The binder covers a patch of SulA, the bacterial SOS cell division inhibitor, where a beta strand runs beside a helical surface, with loops around the rim. The binder itself is a 72-residue miniprotein with three strands and a helix.

Target sequence: MTNIARVIPQHTPNQKTASGVTELVLTSDSPEQLALLLPMIAFLSNSASDRWITWIAPHNISRDLLESYGVNTRFIRVIHAQDPQALLWITWEALSAGNSHTVISSPGKLSDKELSQLETAAAKGQCQGLLLRVR

Starting design: MPRREVRLYHNPEEGDPEGAPFVIRAVDIEGDREPIGTLRFRSEAARQRFADEDLPAEQRQAQARLDALAAQ

Computed backbone of the complex, before any changes:
Amino acid sequence: MTNIARVIPQHTPNQKTASGVTELVLTSDSPEQLALLLPMIAFLSNSASDRWITWIAPHNISRDLLESYGVNTRFIRVIHAQDPQALLWITWEALSAGNSHTVISSPGKLSDKELSQLETAAAKGQCQGLLLRVR
Amino acid sequence: MPRREVRLYHNPEEGDPEGAPFVIRAVDIEGDREPIGTLRFRSEAARQRFADEDLPAEQRQAQARLDALAAQ
């Protein structure tokens, strides 16, 4: 079956359909397993739009590590969070703000309702969320 | 040159042990296909878009070879 990719008409462009949240559930919090993520981030940082990859409260990730995988770190911004309980709210704001094409966050295990709320924020911001957790 | 493990994303089963229906699984090929993670999507369209657009080309080629082998 030929499934022609969506053709976007010039005169009626819709909002991007590349929005939503995806969980990455890892078996451990080791830097080696986080390195699974790094080739994906390198790809996104070099082929993304003019908007940011926003990484909220990264753990065990350094600039040197990112650059060793070819990540274009000039398109990555880091938001530091001192209060882990604020991570969900900060993630929601970053997703909905419209200035990031990708938001990476580790807000913990979320209920289906919380995931749906983040999905709505991602749609509002035309953004993809990558939610990391262990287990 | 950093040590690089080839990690192939293969979904040989129709879901996630925790019940998520739209997944891409990550395994460590050098570790006898030990699972190292699962990507969980909110829809099949999201899963397919990720597989087509957001994986590096090398990973897509490896996944296609695994899928072809599993179809035998």
């Amino acid at each position: 079956m030929t499934n022609i990719a969506r053709v976007i008409p010039q005169h009626t462009p819709n909002q991007k359909t590349a929005s939503g949240v995806t969980e990455l559930v890892l078996t451990s919090d080791s830097p080696e397993q986080l390195a699974l993520l790094l080739p994906m981030i390198a790809f996104l940082s070099n082929s993304a739009s003019d908007r940011w990859i926003t990484w909220i409260a990264p753990h065990n990730i350094s600039r040197d590590l990112l650059e060793s995988y070819g990540v274009n770190t000039r398109f990555i911004r880091v938001i530091h969070a001192q209060d882990p309980q604020a991570l969900l709210w900060i993630t929601w704001e970053a997703l909905s703000a419209g200035n990031s094409h990708t938001v990476i966050s580790s807000p913990g295990k979320l209920s289906d309702k919380e995931l749906s709320q983040l999905e709505t924020a991602a749609a509002k911001g035309q953004c993809q969320g990558l939610l990391l957790r262990v287990r | 040159m950093p040590r690089r493990e080839v990690r192939l994303y293969h979904n040989p089963e129709e879901g996630d042990p925790e019940g998520a229906p739209f997944v891409i699984r990550a395994v460590d090929i050098e570790g006898d296909r030990e699972p190292i993670g699962t990507l969980r999507f909110r829809s099949e369209a999201a899963r397919q878009r990720f597989a087509d657009e957001d994986l590096p080309a090398e990973q897509r080629q490896a996944q296609a070879r695994l899928d072809a082998l599993a179809a035998q």

Every structure and outcome here comes from a computer prediction, and none has been measured at the bench. Each design is compared with the working design, the best so far, which begins as the starting sequence. Residues belong to the binder unless marked as SulA's or the target's.

Q: What happens if we change Pro35 to Thr, in the third strand?

A: Predicted affinity is much lower. Pro35 only grazes SulA's Thr27, yet with threonine the binder cannot be placed reliably on the target. So slight a contact does not explain the loss. Proline stays.

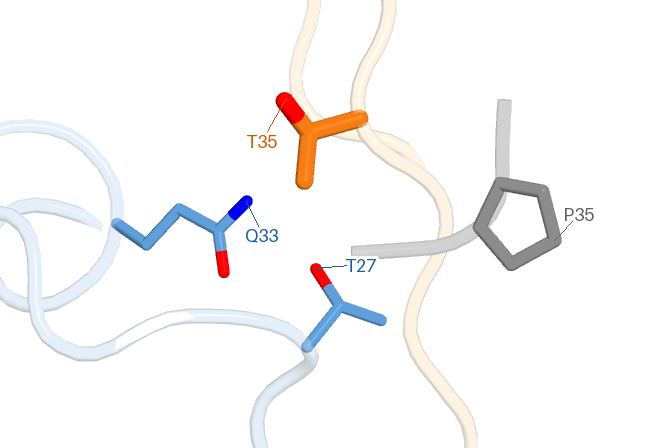
Pro35 to Thr, overlaid on the earlier pose, with the old side chain gray, the new one orange and target Thr27 and Gln33 blue. Each close-up shows one of several predicted models, with close polar atoms joined by dashes; some don't hold up in repeat predictions, and the text doesn't count them.

Q: What about Val6 to Tyr, in the first strand?

A: This is predicted to impair binding severely. Val6 has no consistent partner on SulA, and the variant finds no dependable binding position, so the contacts leave the cause open. We keep the starting design.

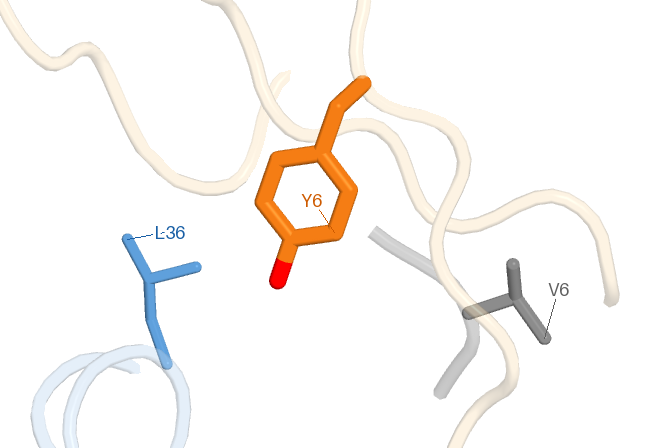
Val6 to Tyr, overlaid on the earlier pose, near target Leu36.

Q: How does Arg40 to Ile, in the third strand, fare?

A: Predicted affinity is higher. Both residues make a backbone hydrogen bond with SulA's Glu23 and rest against its Val25. Arginine also forms a salt bridge to that glutamate, but lies near the target's positive Arg133. Relief from that repulsion plausibly outweighs the lost bridge, and Asp16 gains a salt bridge to target Arg135. Ile40 is carried forward.

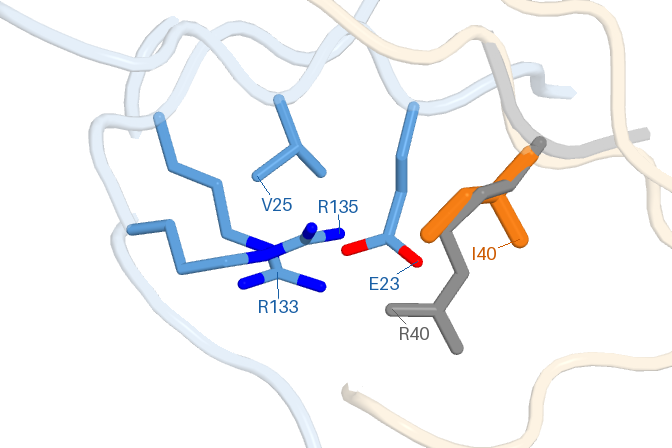
Arg40 to Ile, with target Glu23, Val25, Arg133 and Arg135.

Q: On the same strand, what does Thr38 to Tyr do?

A: It is predicted to improve binding. The backbone hydrogen bond with SulA's Val25 persists, and tyrosine now also packs against that valine. The binder shifts, bringing Ala57 onto target Phe43 and Glu58 onto target Met40 and Phe43, while Asp16 loses its salt bridge. The added nonpolar contact may account for the gain. Tyr38 joins the working design.

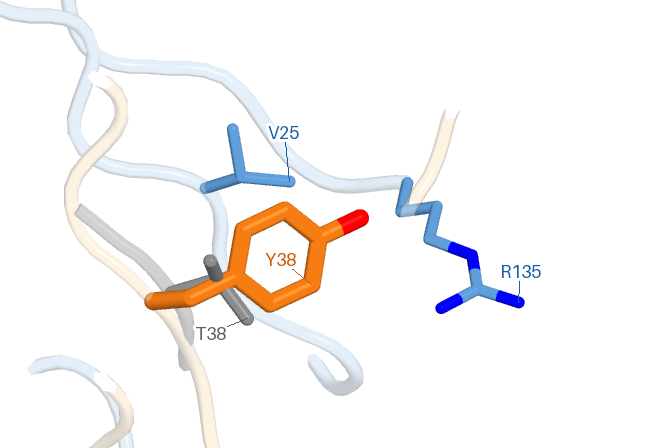
Thr38 to Tyr, beside target Val25 and Arg135.

Q: Suppose we change Phe41 to Tyr, at the end of that strand?

A: Predicted affinity is far lower. Phenylalanine lies against SulA's Thr22, whereas the tyrosine design has no trustworthy placement. The only addition is a hydroxyl, which suggests that this site is particular about size or polarity. Phe41 stays.

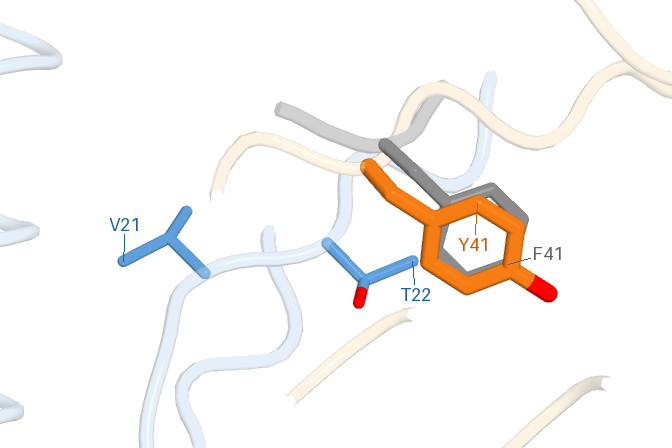
Phe41 to Tyr, with target Val21 and Thr22.

Q: In the helix, what follows from Glu58 to Ile?

A: Predicted affinity is about the same. Either side chain touches SulA's Met40 and Phe43. The helix picks up contacts with target Pro39, Phe43 and Tyr69, while Arg3 lets go of target Ser68 and Tyr69, so gains and losses may cancel. The change is not kept.

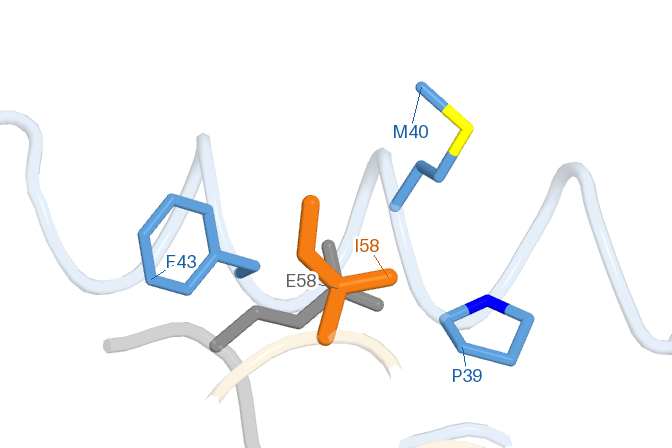
Glu58 to Ile, facing target Pro39, Met40 and Phe43.

Q: What if we combine Arg3 to Ser, Glu18 to Pro, Phe41 to Gly and Glu58 to Ile?

A: Together they are predicted to impair binding greatly. No credible complex emerges. In the working design's loops, Arg3 meets SulA's Ser68 and Tyr69, and Glu18 forms salt bridges with its Lys109 and Arg133. Removing the Phe41 ring is a reasonable suspect, and Ile58 was neutral alone, but the blame cannot be assigned. None is retained.

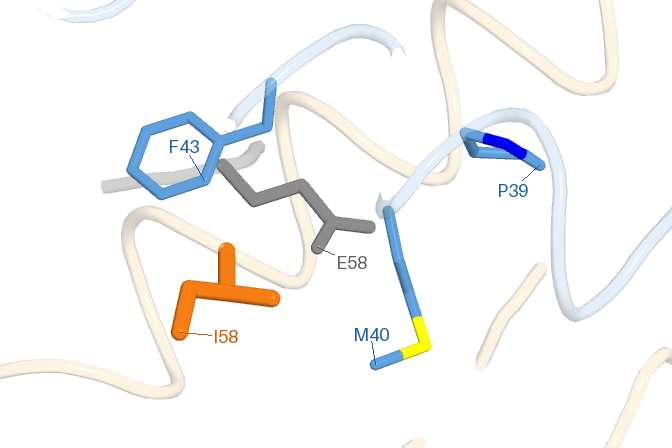
Glu58 to Ile, overlaid on the earlier pose, with target Pro39, Met40 and Phe43.

Q: And Arg3 to Phe, Ile36 to Tyr, Leu39 to Met and Phe50 to Leu together?

A: Again, predicted affinity is much lower. Before the changes, Ile36 pairs its backbone with SulA's Thr27, Leu39 sits against target Thr22 and Leu24, and Phe50 in the helix just brushes target Met40. Afterwards the binder's position is too uncertain to show which change matters. The working design stands.

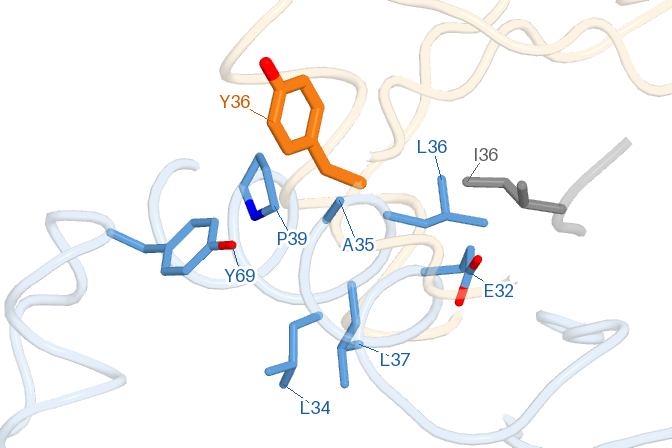
Ile36 to Tyr, overlaid on the earlier pose, near target Glu32, Ala35 and Leu36.

Q: Back in the helix, what does Glu58 to Leu give?

A: Predicted affinity is higher. Like glutamate, leucine contacts SulA's Met40 and Phe43, but it brings no charge to these oily residues. Asp54, Ala62 and Arg65 now reach target Phe43, Pro39 and Tyr69 respectively, as Arg3 disengages. Isoleucine did much the same without benefit, so leucine's shape probably matters as well as its hydrophobicity. We adopt Leu58.

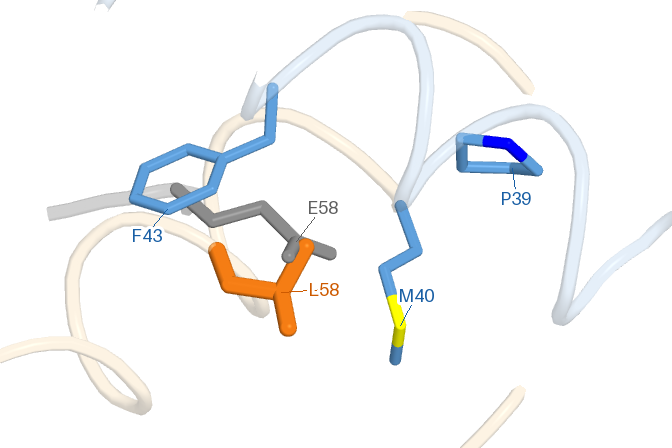
Glu58 to Leu, facing target Pro39, Met40 and Phe43.

Q: How does Val6 to Tyr behave in this working design?

A: Predicted affinity is essentially unchanged. Valine here touches SulA's Ala35, while tyrosine lies against target Leu36 and Pro39 and hydrogen-bonds to that leucine's backbone. Asp28, however, ends up near target Glu32, and their like charges may offset the gain. The change is not kept, but notice how its effect depends on the surrounding sequence.

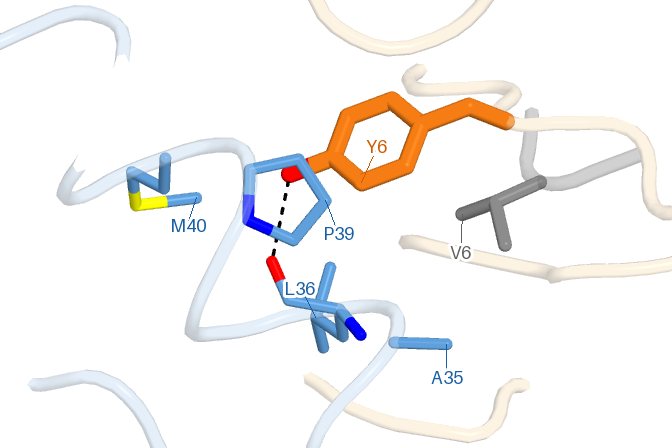
Val6 to Tyr, with target Ala35, Leu36, Pro39 and Met40.

Q: What comes of Ile36 to Thr, Leu39 to Tyr, Asp54 to Glu and Leu58 to Ile?

A: The set is predicted to impair binding. Thr36 keeps the backbone pairing but trades SulA's Gln33 and Leu36 for its Glu32, and Ile58 loses target Phe43. Positions 39 and 54 keep their partners. Poorer nonpolar packing is a plausible cause, though no change is isolated, and all are dropped.

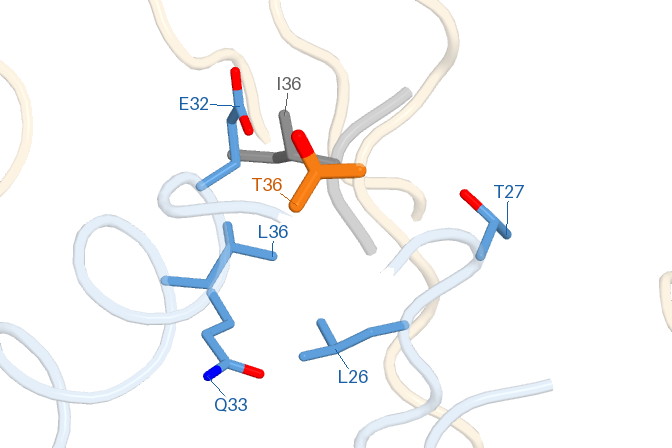
Ile36 to Thr, with target Thr27, Glu32, Gln33 and Leu36.

Q: What is the effect of Phe41 to Val?

A: Predicted affinity is sharply lower. Valine loses the contact with SulA's Thr22 and finds no lasting replacement. The binder moves, separating Arg42 from target Val21 and Ser116, and Glu18 from target Arg133, although other contacts form. With tyrosine also costly, the plain phenyl ring seems to seat this region, and we keep it.

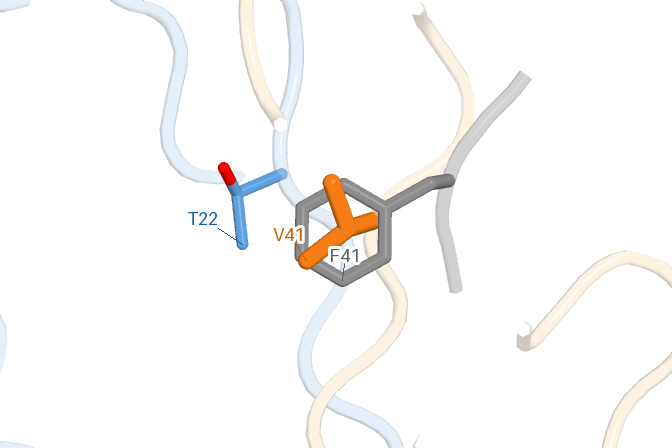
Phe41 to Val, beside target Thr22.

Q: Further along the helix, how about Gln61 to Arg?

A: This is predicted to impair binding. Both side chains lean on SulA's Phe43, so the contacts offer no explanation. Gln61 remains.

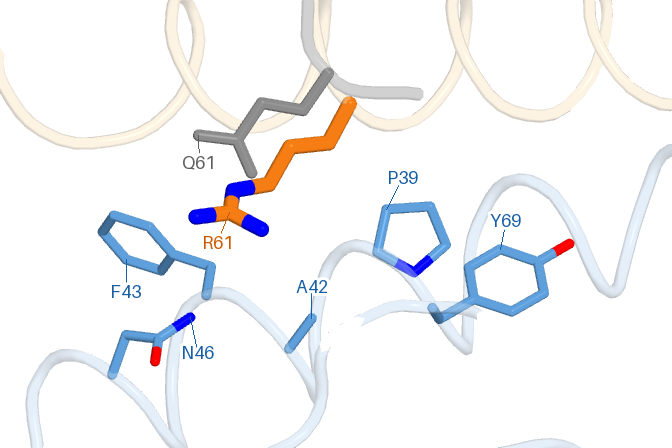
Gln61 to Arg, with the old binder overlaid on the new pose, near target Pro39, Phe43 and Tyr69.

Q: In the second strand, what does Ala26 to Leu do?

A: It leaves predicted affinity roughly level. Alanine touches SulA's Leu36, whereas the longer leucine reaches its Met40. New contacts appear with target Leu37 and Leu44, but Leu39 loses target Met40 and Asp54 loses target Phe43. Packing seems merely redistributed, and Ala26 stays.

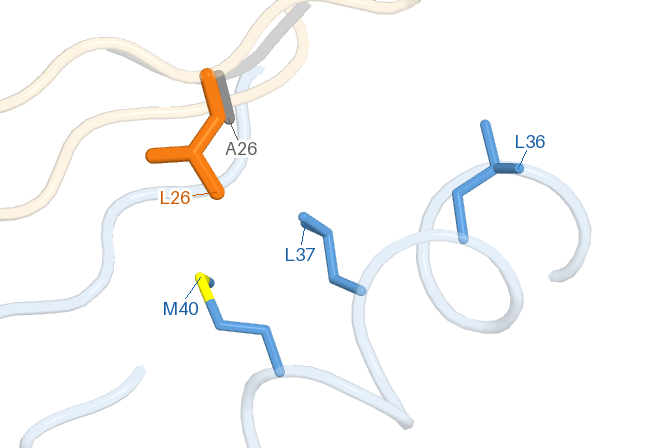
Ala26 to Leu, with target Leu36, Leu37 and Met40.

Q: And Arg42 to Lys, in the loop after the third strand?

A: There is little difference in predicted affinity. Arginine lies against SulA's Val21, Leu115 and Glu119, with a salt bridge to its Asp112 and a hydrogen bond to its Ser116. Lysine retains only target Glu119, now with a salt bridge. Perhaps a positive charge paired with either acid is enough. We keep Arg42.

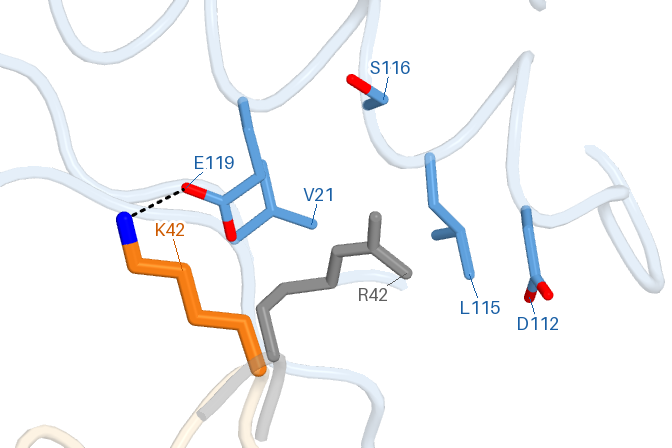
Arg42 to Lys, with target Asp112, Ser116 and Glu119.

Q: What does Ile36 to Tyr do on its own?

A: Predicted affinity is lower. Tyrosine preserves the hydrogen bonding to SulA's Thr27 and the packing with its Gln33 and Leu36, and even adds its Ala35. The contacts do not explain the drop, though the bulky ring may fit awkwardly. The change is set aside.

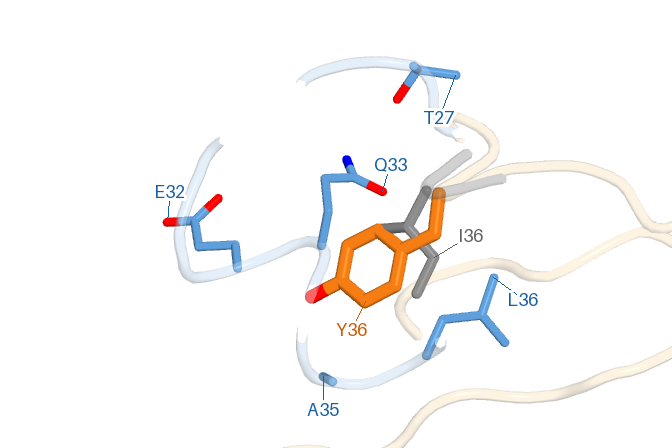
Ile36 to Tyr, with target Thr27, Gln33, Ala35 and Leu36.

Q: What if we make Val6 to Tyr, Asp28 to Leu, Pro35 to Thr and Ile36 to Leu at once?

A: The combination is predicted to improve binding. Tyr6 again engages SulA's Leu36 and Pro39. In the second strand, Leu28 meets target Ala35 and Leu36, where aspartate had no stable partner. Thr35 exchanges a backbone hydrogen bond to target Thr27 for packing with target Glu32 and Leu36. The binder's Leu36 keeps the strand pairing but loses isoleucine's packing, and Arg33 gains a salt bridge to target Glu32.

Neither Tyr6 nor Thr35 helped alone in earlier backgrounds. Removing the charge at 28 may let these residues gather around SulA's Leu36, but the credit belongs to the set, which becomes the working design.

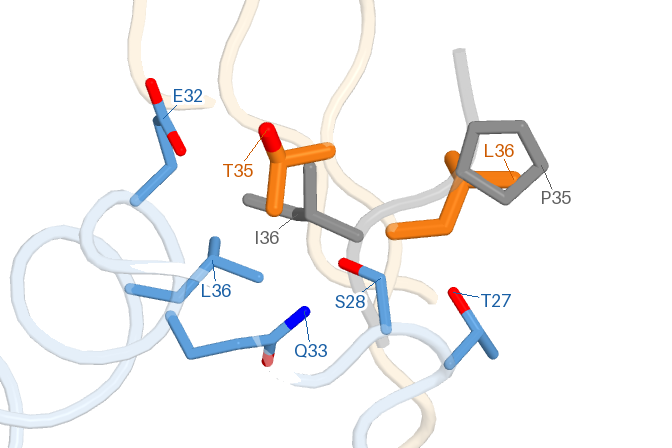
Ile36 to Leu and Pro35 to Thr, with target Thr27, Glu32, Gln33 and Leu36.

Q: What happens with Glu18 to Asp, in a loop?

A: Predicted affinity hardly moves. Glutamate forms salt bridges with SulA's Arg133 and Arg135, while the shorter aspartate reaches only the latter, which apparently suffices. Glu18 stays.

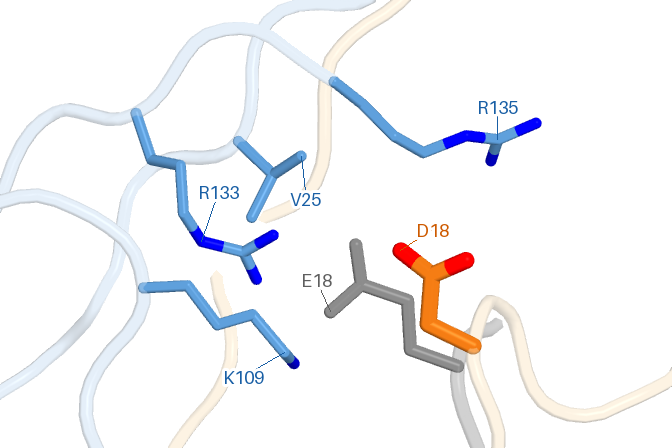
Glu18 to Asp, near target Lys109, Arg133 and Arg135.

Q: How do Arg4 to Val, Leu36 to Val, Leu39 to Arg and Gln61 to Leu fare together?

A: They are predicted to impair binding heavily. Position 4 had little contact to lose, and Leu61 still touches SulA's Phe43. Val36, however, no longer pairs backbone to backbone with target Thr27. Arg39 hydrogen-bonds to target Thr22 but gives up leucine's packing against target Thr22, Leu24 and Met40. A charge in that largely nonpolar site may disturb the strand, though it is not tested alone. None is kept.

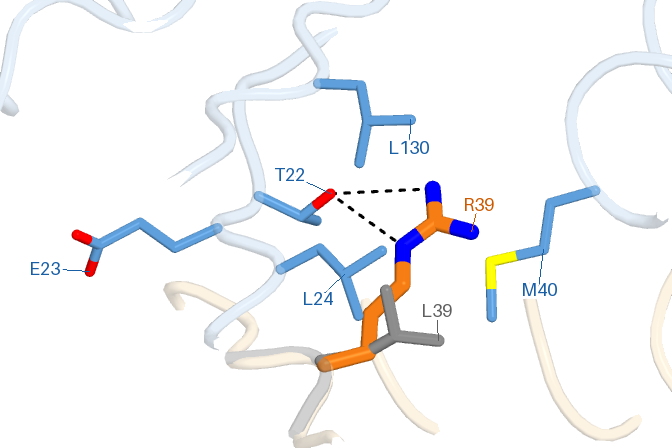
Leu39 to Arg, with target Thr22, Leu24 and Met40.

The best design overall carries Tyr6, Leu28, Thr35, Leu36, Tyr38, Ile40 and Leu58. Its interface is modelled with confidence, and its predicted affinity is far higher than that of the start.

Final design: MPRREYRLYHNPEEGDPEGAPFVIRAVLIEGDRETLGYLIFRSEAARQRFADEDLPALQRQAQARLDALAAQ

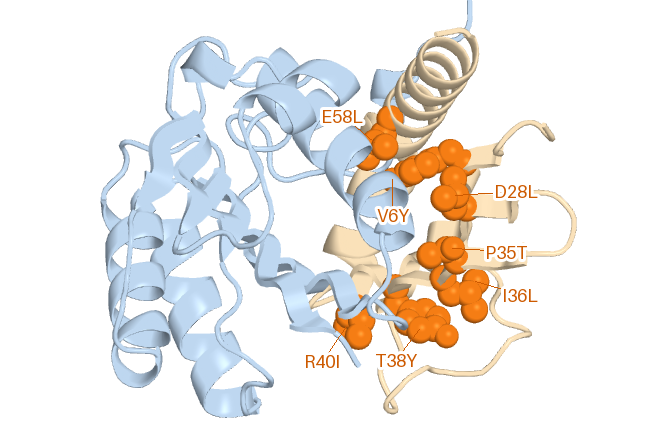
The final complex, with SulA pale blue, the binder pale orange and side chains that differ from the start as orange spheres.

What, then, does SulA want from a binder? The predictions favor a strand whose positions 36, 38 and 40 pair with the backbone of target Thr27, Val25 and Glu23. Along it, they prefer tyrosine at 38, uncharged isoleucine at 40 and, most strictly, phenylalanine at 41, with Leu39 occupying a nonpolar site. In the helix they favor leucine at 58, against target Met40 and Phe43. Around target Leu36, they favor Tyr6, Leu28 and Thr35 as a group, together with leucine at binder position 36. The charged rim is more forgiving, accepting either acid at 18 and arginine or lysine at 42.

The same predictions argue against replacing Phe41, against tyrosine at 36, and against arginine at 40 or 61. Arginine at 39 is suspect too, though only from a combined change. Extra contacts alone do not assure higher predicted affinity, so judge each side chain in the company of its neighbors.